# A minibinder against a Chlorobiales gamma-glutamylcyclotransferase family protein

The target is a gamma-glutamylcyclotransferase family protein from Chlorobiales.

Target sequence: MMEKKSHLVFVYGTLMHGYHNHVLLEDAVFLGEAETVEKYRLTYTFFPMLTEPPEVHVKGELYQVDDEALANLDILEDIPHLYQRKKIPIQINQEKHLAWVYVYTTGEGLYEIPTGNYRDVRPRNFS

Starting binder sequence: MANETKEERKKRLLEDVVKLREKFKKVLIEAIEIAKKELGVEDDIDYSELNLGRLTGTFIALLKKMKNKEAKERLLRMVEEDPDVKHYLKQKA

A model of the two together, with the target as the first chain:
């Protein structure tokens, strides 16, 4: 019998509550709204991109997932081609947690997200 | 889960994402070739061998070089409004 491992994952884009990919976290334990302890650059084109250099605290959500959920997230994020995973300090209510974060490595997006919060991005298809 | 287990549904979702990723890559290659023509850029790169991350990065880099804002916006919309790209981004989004 294999032991199931637990991982902390911080998500700041389309895996958050209310977005389509959240279905991959439906069995995960939601730990709370969170933000990065350090500052990063947050941009987007097609999808959000967390990169260097430090500019904003990135806002998002922290989850506890098992190995299977983590593997599914890696498939979605096209590891290692589109994103890479890094352990980054994340904070909830001033408590720090070391969590996996999907970091973009092949550039940056066209549009800045100066609030650090992907929820502030307006859809391009305005009606 | 009407005749599918949760695990089967997740597997189908991920299989669809992988298939749609390949369609997204084809649309990006077309957009890159248009951007290169607009910029007068020539290279020997076989874009069909690049992964989505490299294609996305290349496309964005080319768009950042374009001075014609209307042409830039048209290329961005061409990619974003492609039915397969919209489907992929909705599933990934």
């Amino acid at each position: 019998m294999m032991e199931k491992k637990s991982h902390l994952v911080f998500v700041y884009g389309t895996l958050m509550h209310g977005y389509h990919n959240h279905v991959l976290l439906e069995d995960a334990v939601f730990l709370g709204e969170a933000e990065t302890v350090e500052k990063y650059r947050l941009t987007y084109t097609f999808f959000p991109m967390l990169t260097e250099p430090p500019e904003v605290h990135v806002k998002g959500e922290l989850y506890q997932v098992d190995d299977e959920a983590l593997a599914n997230l890696d498939i979605l994020e096209d590891i290692p081609h589109l994103y890479q995973r890094k352990k980054i300090p994340i904070q909830i209510n001033q408590e720090k947690h070391l969590a996996w974060v999907y970091v973009y490595t092949t550039g940056e997006g066209l549009y800045e997200i100066p609030t650090g919060n992907y929820r502030d991005v307006r859809p391009r298809n305005f009606s | 889960m009407a005749n599918e287990t949760k695990e089967e549904r997740k597997k189908r979702l991920l299989e669809d994402v992988v298939k749609l990723r390949e369609k997204f890559k084809k649309v990006l290659i077309e957009a890159i070739e248009i951007a290169k023509k607009e910029l007068g850029v020539e290279d020997d790169i076989d874009y069909s061998e690049l992964n989505l991350g490299r294609l996305t990065g290349t496309f964005i880099a080319l768009l950042k070089k374009m001075k014609n804002k209307e042409a830039k916006e048209r290329l961005l919309r061409m990619v974003e409004e492609d039915p397969d790209v919209k489907h992929y981004l909705k599933q990934k989004a």

All structures and binding outcomes here are computed predictions, not experimental measurements.

## Around the target's F46 and L110

The first design changes the binder by F24→I, G53→I and L76→I, and is predicted to destabilize the complex. I24 loses the phenylalanine's contact with target F46, and I76 only grazes the patch that leucine covered. Position 53 trades a backbone hydrogen bond to target T106 for contact with F47 and Y104. The pose shifts, no single change can be blamed, and the starting binder remains the baseline.

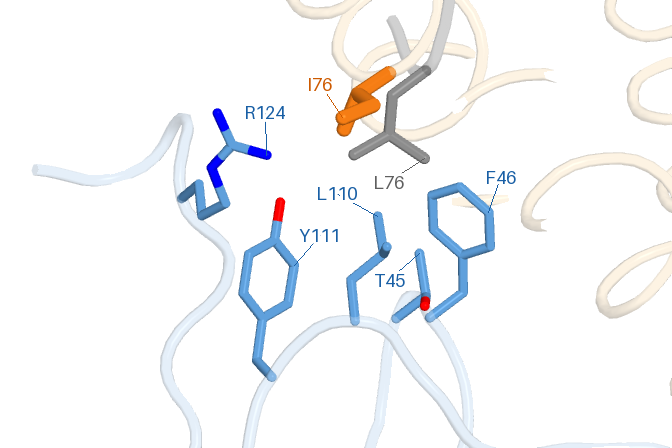
L76→I, with the old side chain gray, the new one orange, and target residues including F46, L110, Y111 and R124 blue. These views use one predicted model apiece and draw its polar contacts as dashes; the text counts only contacts that most of the models share.

With A93→Q, at the binder's C-terminus, the modelled interface is essentially unchanged. Glutamine rests against target T14 and forms a backbone hydrogen bond with H20, but binder E73 and E80 lose their salt bridges to target R124, perhaps offsetting the gain. The change is not kept.

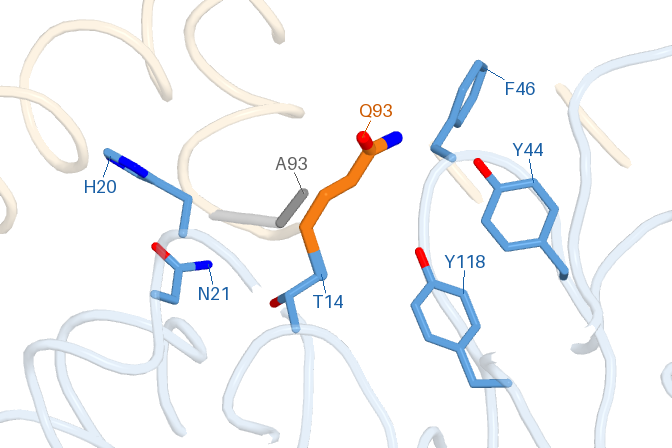
A93→Q with target T14, H20 and N21.

K72→M, in helix 3, is predicted to stabilize the complex and becomes the baseline. Lysine has no lasting target contact, whereas methionine brushes target L110. A nonpolar side chain may suit that leucine, but the contacts explain little: binder L76 leaves target L110, and binder E73 loses its salt bridge to target R124.

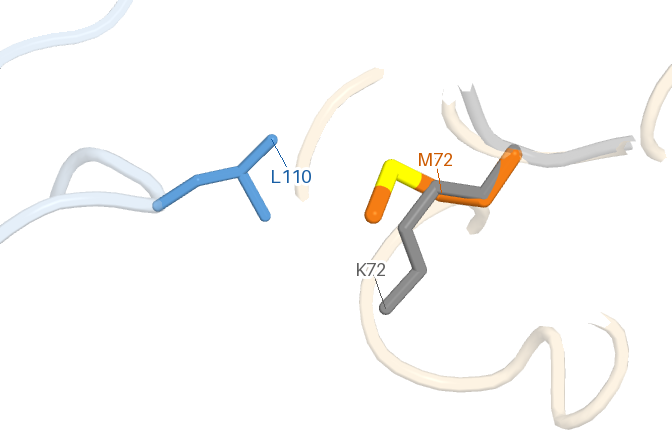
K72→M beside target L110.

The modelled interface improves with K6→R and T56→V, and both are carried forward. In helix 1, arginine extends the lysine's salt bridge with target D27 to E26 as well. In helix 2, valine meets target F46 and F47 as threonine does, but replaces a hydroxyl with a methyl, plausibly a better match for aromatic rings. Either change could be responsible.

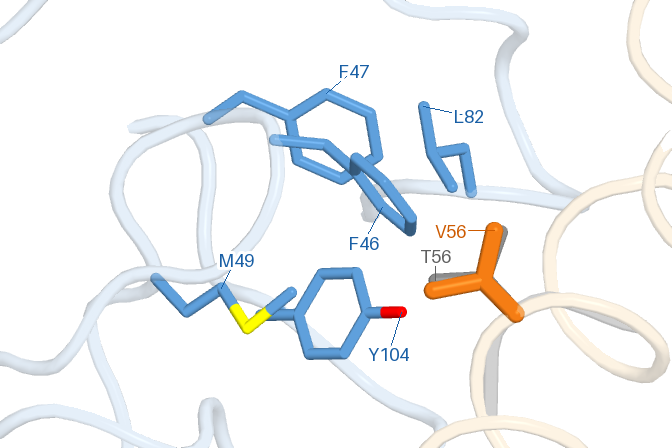
T56→V with target F46, F47, M49 and Y104.

On this baseline, A93→Q makes no appreciable difference to predicted stability. Alanine's faint contacts with target Y19 and H20 give way to a backbone hydrogen bond to T14, which does not require a glutamine side chain. Alanine stays.

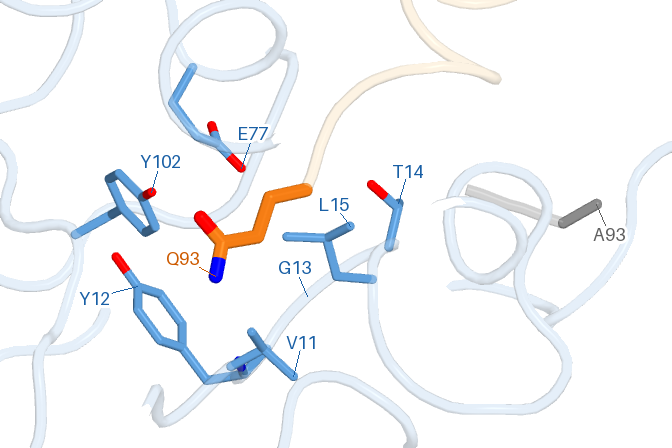
A93→Q near target T14 and E77, with the old binder laid onto the new pose.

L63→W, in helix 2, is predicted to destabilize the complex and is dropped. Both side chains lie against target L110, so the larger ring finds no new partner, while binder Q91 loses contact with target H20. The local contacts offer no clear cause.

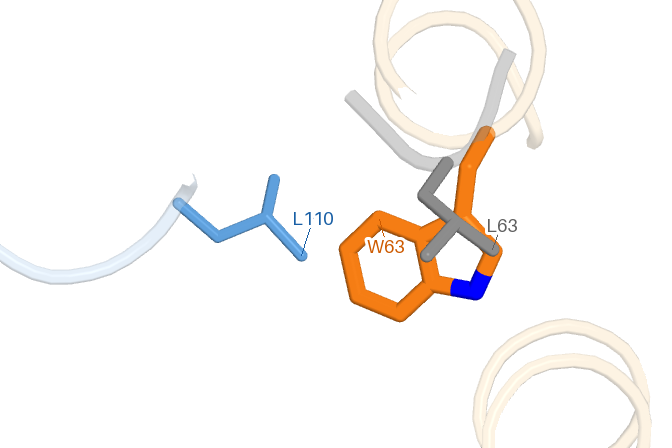
L63→W beside target L110.

The next design combines I60→S, E73→M and A93→Q, and the modelled interface improves. Isoleucine leans on target T45 and L110; serine instead hydrogen-bonds to T45 and sits against G109. M73, like the glutamate, only skims target Y111, and Q93 has no persistent partner.

Binder G53 also gains backbone hydrogen bonds to target H81 and Y104, although binder R21 and N51 lose hydrogen bonds. The smaller serine may let helix 2 settle more closely, but its effect is not isolated. All three changes enter the baseline.

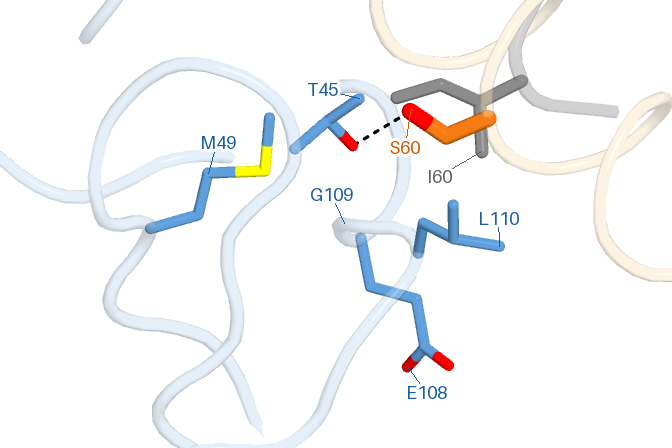
I60→S with target T45, G109 and L110.

E80→Y, in helix 3, leaves predicted stability about level. Tyrosine keeps the contact with target F46, hydrogen-bonds to the T45 backbone and lies against R124 and F126. It gives up the glutamate's salt bridge to R124, so the new contacts may merely repay that loss. Glutamate is retained.

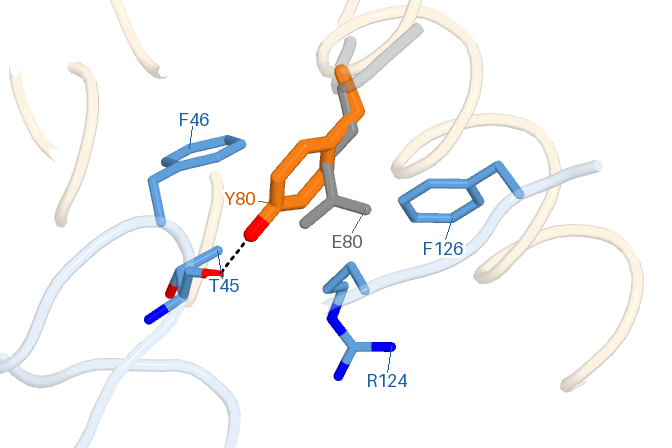
E80→Y among target T45, F46, R124 and F126.

## The acidic patches and the aromatic centre

With R6→H and F24→W, both in helix 1, the modelled interface deteriorates. Histidine touches target V23 and hydrogen-bonds to E26 and D27, but being mostly neutral it does not reproduce the arginine's salt bridges. Tryptophan reaches target F47 as well as F46, while binder V56 loses F46. Lost charge or aromatic crowding could be the cause, and neither change is kept.

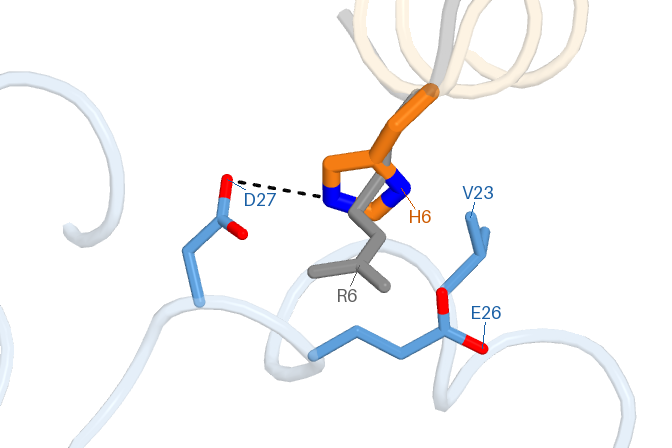
R6→H facing target V23, E26 and D27.

Together, L28→K, V56→I and K90→L are predicted to destabilize the complex severely. Lysine puts a charge where leucine lay against target F46, and isoleucine leaves F46 for F47 and Y104. Position 90 remains marginal to target H20. Binder F24 and F59 also lose F46, and binder S60 loses its hydrogen bond to target T45, suggesting that the cluster around F46 has opened. The baseline stands.

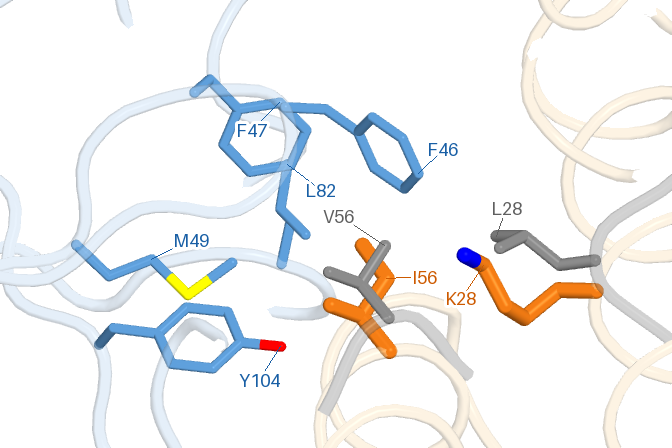
V56→I and L28→K with target F46, F47 and Y104.

A design with R21→W, R54→A and M73→I is predicted to be about as stable as the baseline, and is not adopted. Tryptophan replaces the salt bridge to target D78 with contacts to D78 and L82 and a hydrogen bond to the target's L76 backbone. Alanine largely withdraws from target T106, while isoleucine finds target F126. Gains and losses may cancel.

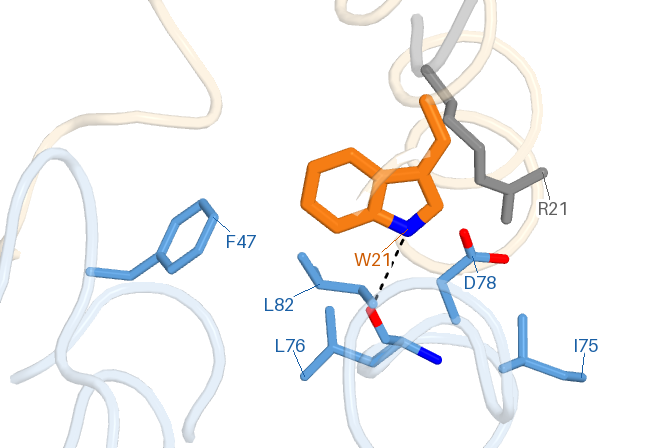
R21→W with target L76, D78 and L82.

Under K64→V and L76→I, the modelled interface deteriorates sharply. Valine removes an awkward approach to target R41, but also the lysine's salt bridge to E108 and hydrogen bond to the G109 backbone. Binder I76 makes only glancing contacts where leucine rests on target F46 and R124, perhaps because it branches closer to the backbone. Both changes are discarded.

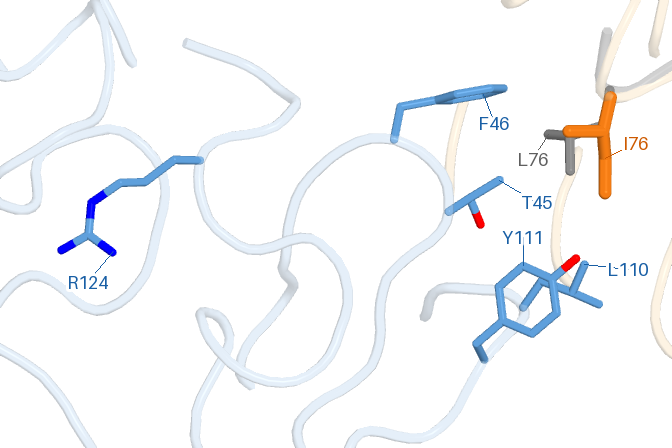
L76→I with target F46, L110, Y111 and R124.

V17→M, in helix 1, is predicted to destabilize the complex. Either side chain contacts target L76, so the contacts do not explain the result. The compact valine, which stays, may fit with less conformational cost than a flexible methionine.

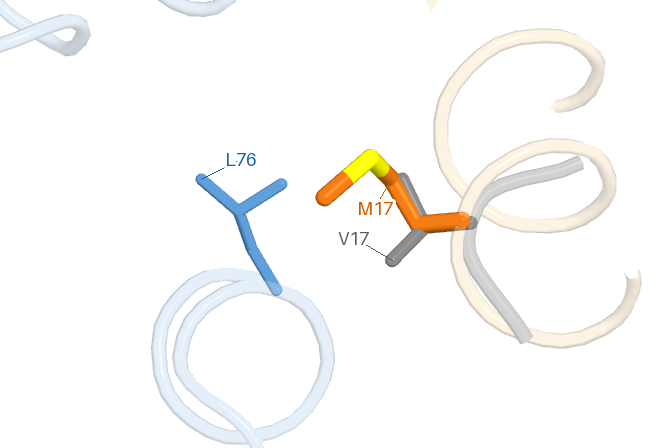
V17→M beside target L76.

M73→V with L89→R brings a large deterioration of the modelled interface, and is set aside. Position 73 loses only a faint contact with target Y111. In helix 4, leucine covers target F46 and F47, whereas arginine keeps only F46. A charge beside these rings is the likelier cause, though binder L52 and G53 also lose interactions with target L82 and H81, respectively.

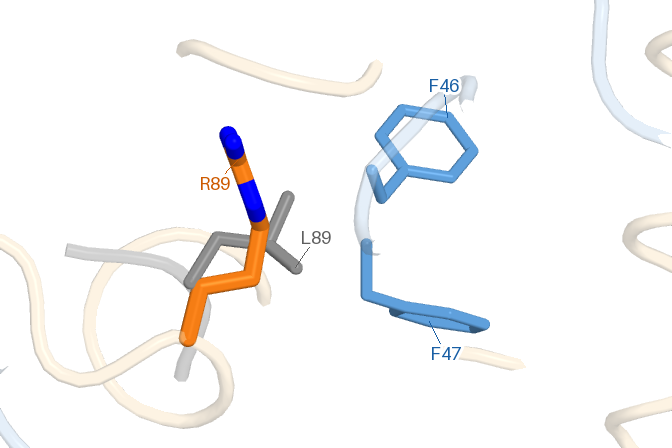
L89→R beside target F46 and F47.

## Helix 2 and its flanking contacts

N51→A, in the loop before helix 2, leaves the modelled interface much as it was. Both residues touch target H81, and asparagine's hydrogen bond to it is already absent in the baseline, so the amide appears dispensable. The baseline is unchanged.

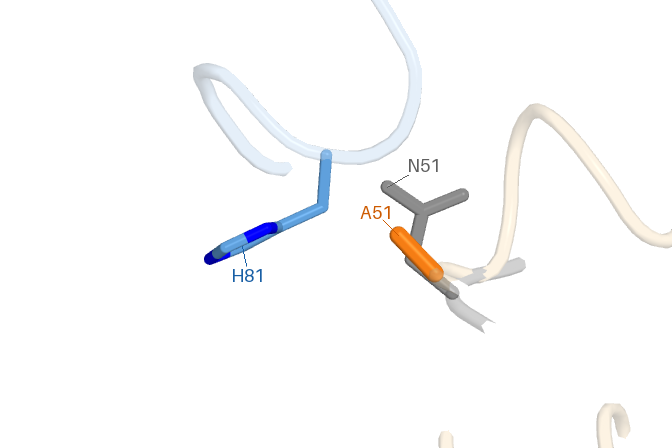
N51→A beside target H81.

V56→W is predicted to destabilize the complex greatly. Tryptophan keeps target F46 and reaches T45, M49 and Y104, but leaves F47. Binder F59 loses target F46, and binder G53 and S60 lose their hydrogen bonds to target H81 and T45. The bulky ring probably wedges helix 2 out of place, and valine is retained.

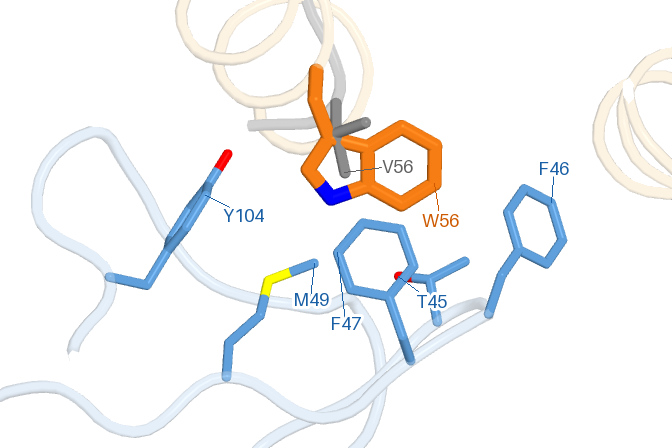
V56→W among target T45, F46, F47, M49 and Y104.

When E7→R, L76→F and K90→I are combined, the modelled interface deteriorates markedly. Arginine turns a like-charge approach to target E68 into a salt bridge, and I90 loses a slight contact with target H20. Phenylalanine keeps target F46 but exchanges R124 for Y111, while binder M72 loses target L110 and binder G53 its bond to target H81. The ring may disturb helix 3 enough to outweigh the new charge pair. None of the changes is kept.

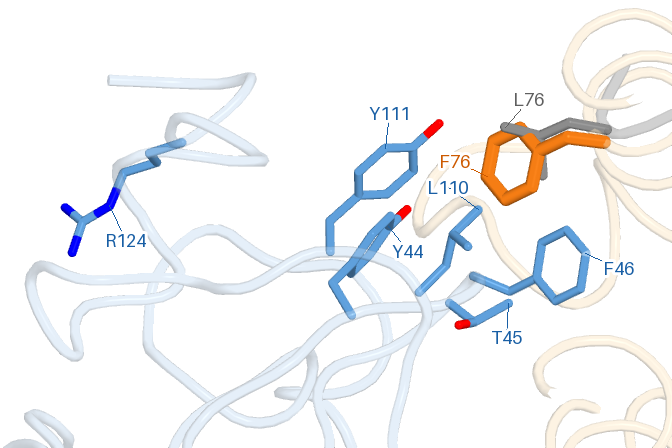
L76→F with target F46, L110, Y111 and R124.

The combination of E7→M, K64→D and L76→A is predicted to be strongly destabilizing, and is dropped. Methionine removes a like charge near target D27 and E68. Aspartate still touches target L110, but cannot pair with the acidic E108 and loses the bond to G109. Alanine scarcely reaches target F46, which binder V56 also loses. The losses at positions 64 and 76 plausibly dominate.

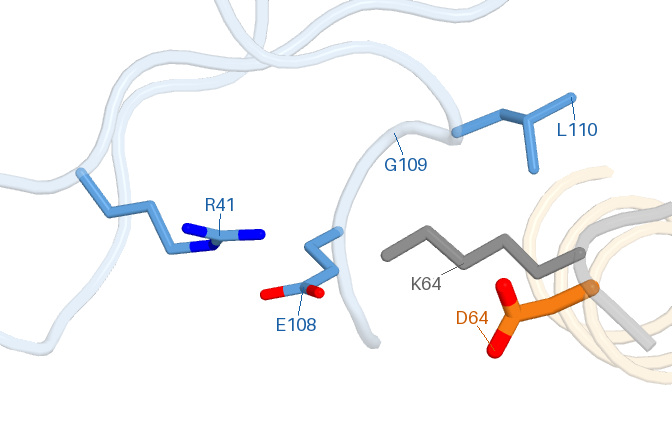
K64→D with target R41, E108, G109 and L110.

With G53→F alone, the modelled interface deteriorates steeply. Glycine's backbone hydrogen-bonds to target H81, Y104 and T106. Phenylalanine adds ring contacts with target F47, M49 and Y104, but keeps only the bond to Y104, and its binder neighbour L52 leaves target L82. Having no side chain probably lets the backbone approach closely here, and glycine stays.

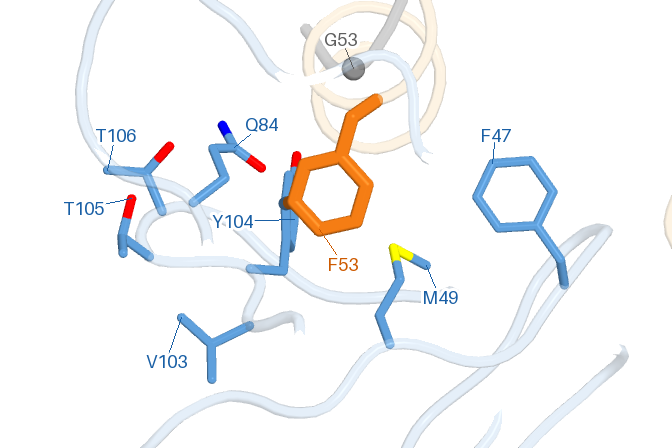
G53→F with target F47, M49, Y104 and T106.

## The whole interface

The best design overall carries K6→R, T56→V, I60→S, K72→M, E73→M and A93→Q. It is predicted to form a far more stable complex than the starting binder, with a confidently modelled interface.

Final binder sequence: MANETREERKKRLLEDVVKLREKFKKVLIEAIEIAKKELGVEDDIDYSELNLGRLVGTFSALLKKMKNKEAMMRLLRMVEEDPDVKHYLKQKQ

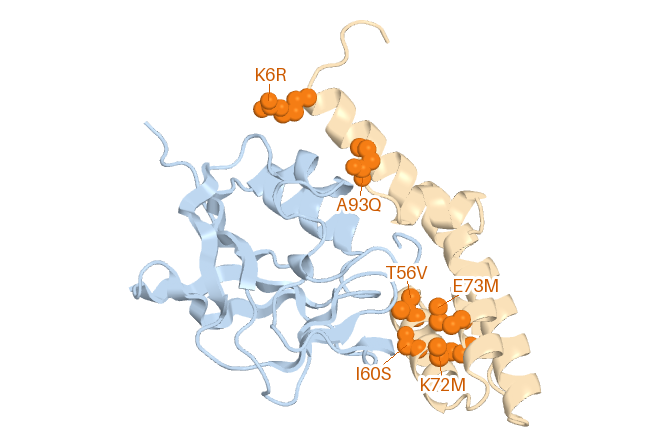
The final complex, with the target pale blue, the binder pale orange and side chains that differ from the start as orange spheres.

The predictions favor a close nonpolar enclosure for target F46, built from binder F24, L28, V56, F59, L76, V79 and L89, with V56 and L89 also covering F47. Beside it, binder L63 and M72 meet target L110, and binder L14 and V17 meet target L76. Along helix 2 they favor small residues: glycine at 53 for backbone hydrogen bonds, valine at 56, and serine at 60 facing target T45.

At the edges, the favored design pairs opposite charges: binder R6 with target E26 and D27, K64 with target E108, R21 with target D78, and E80 with target R124. The last two appear replaceable by aromatic residues that make other contacts.

The predictions argue against extra bulk at binder positions 17, 53, 56 and 63, each tested alone. Combined changes suggest, less firmly, avoiding charge at 28 and 89, replacement of leucine at 76, and loss of positive charge at 6 or 64.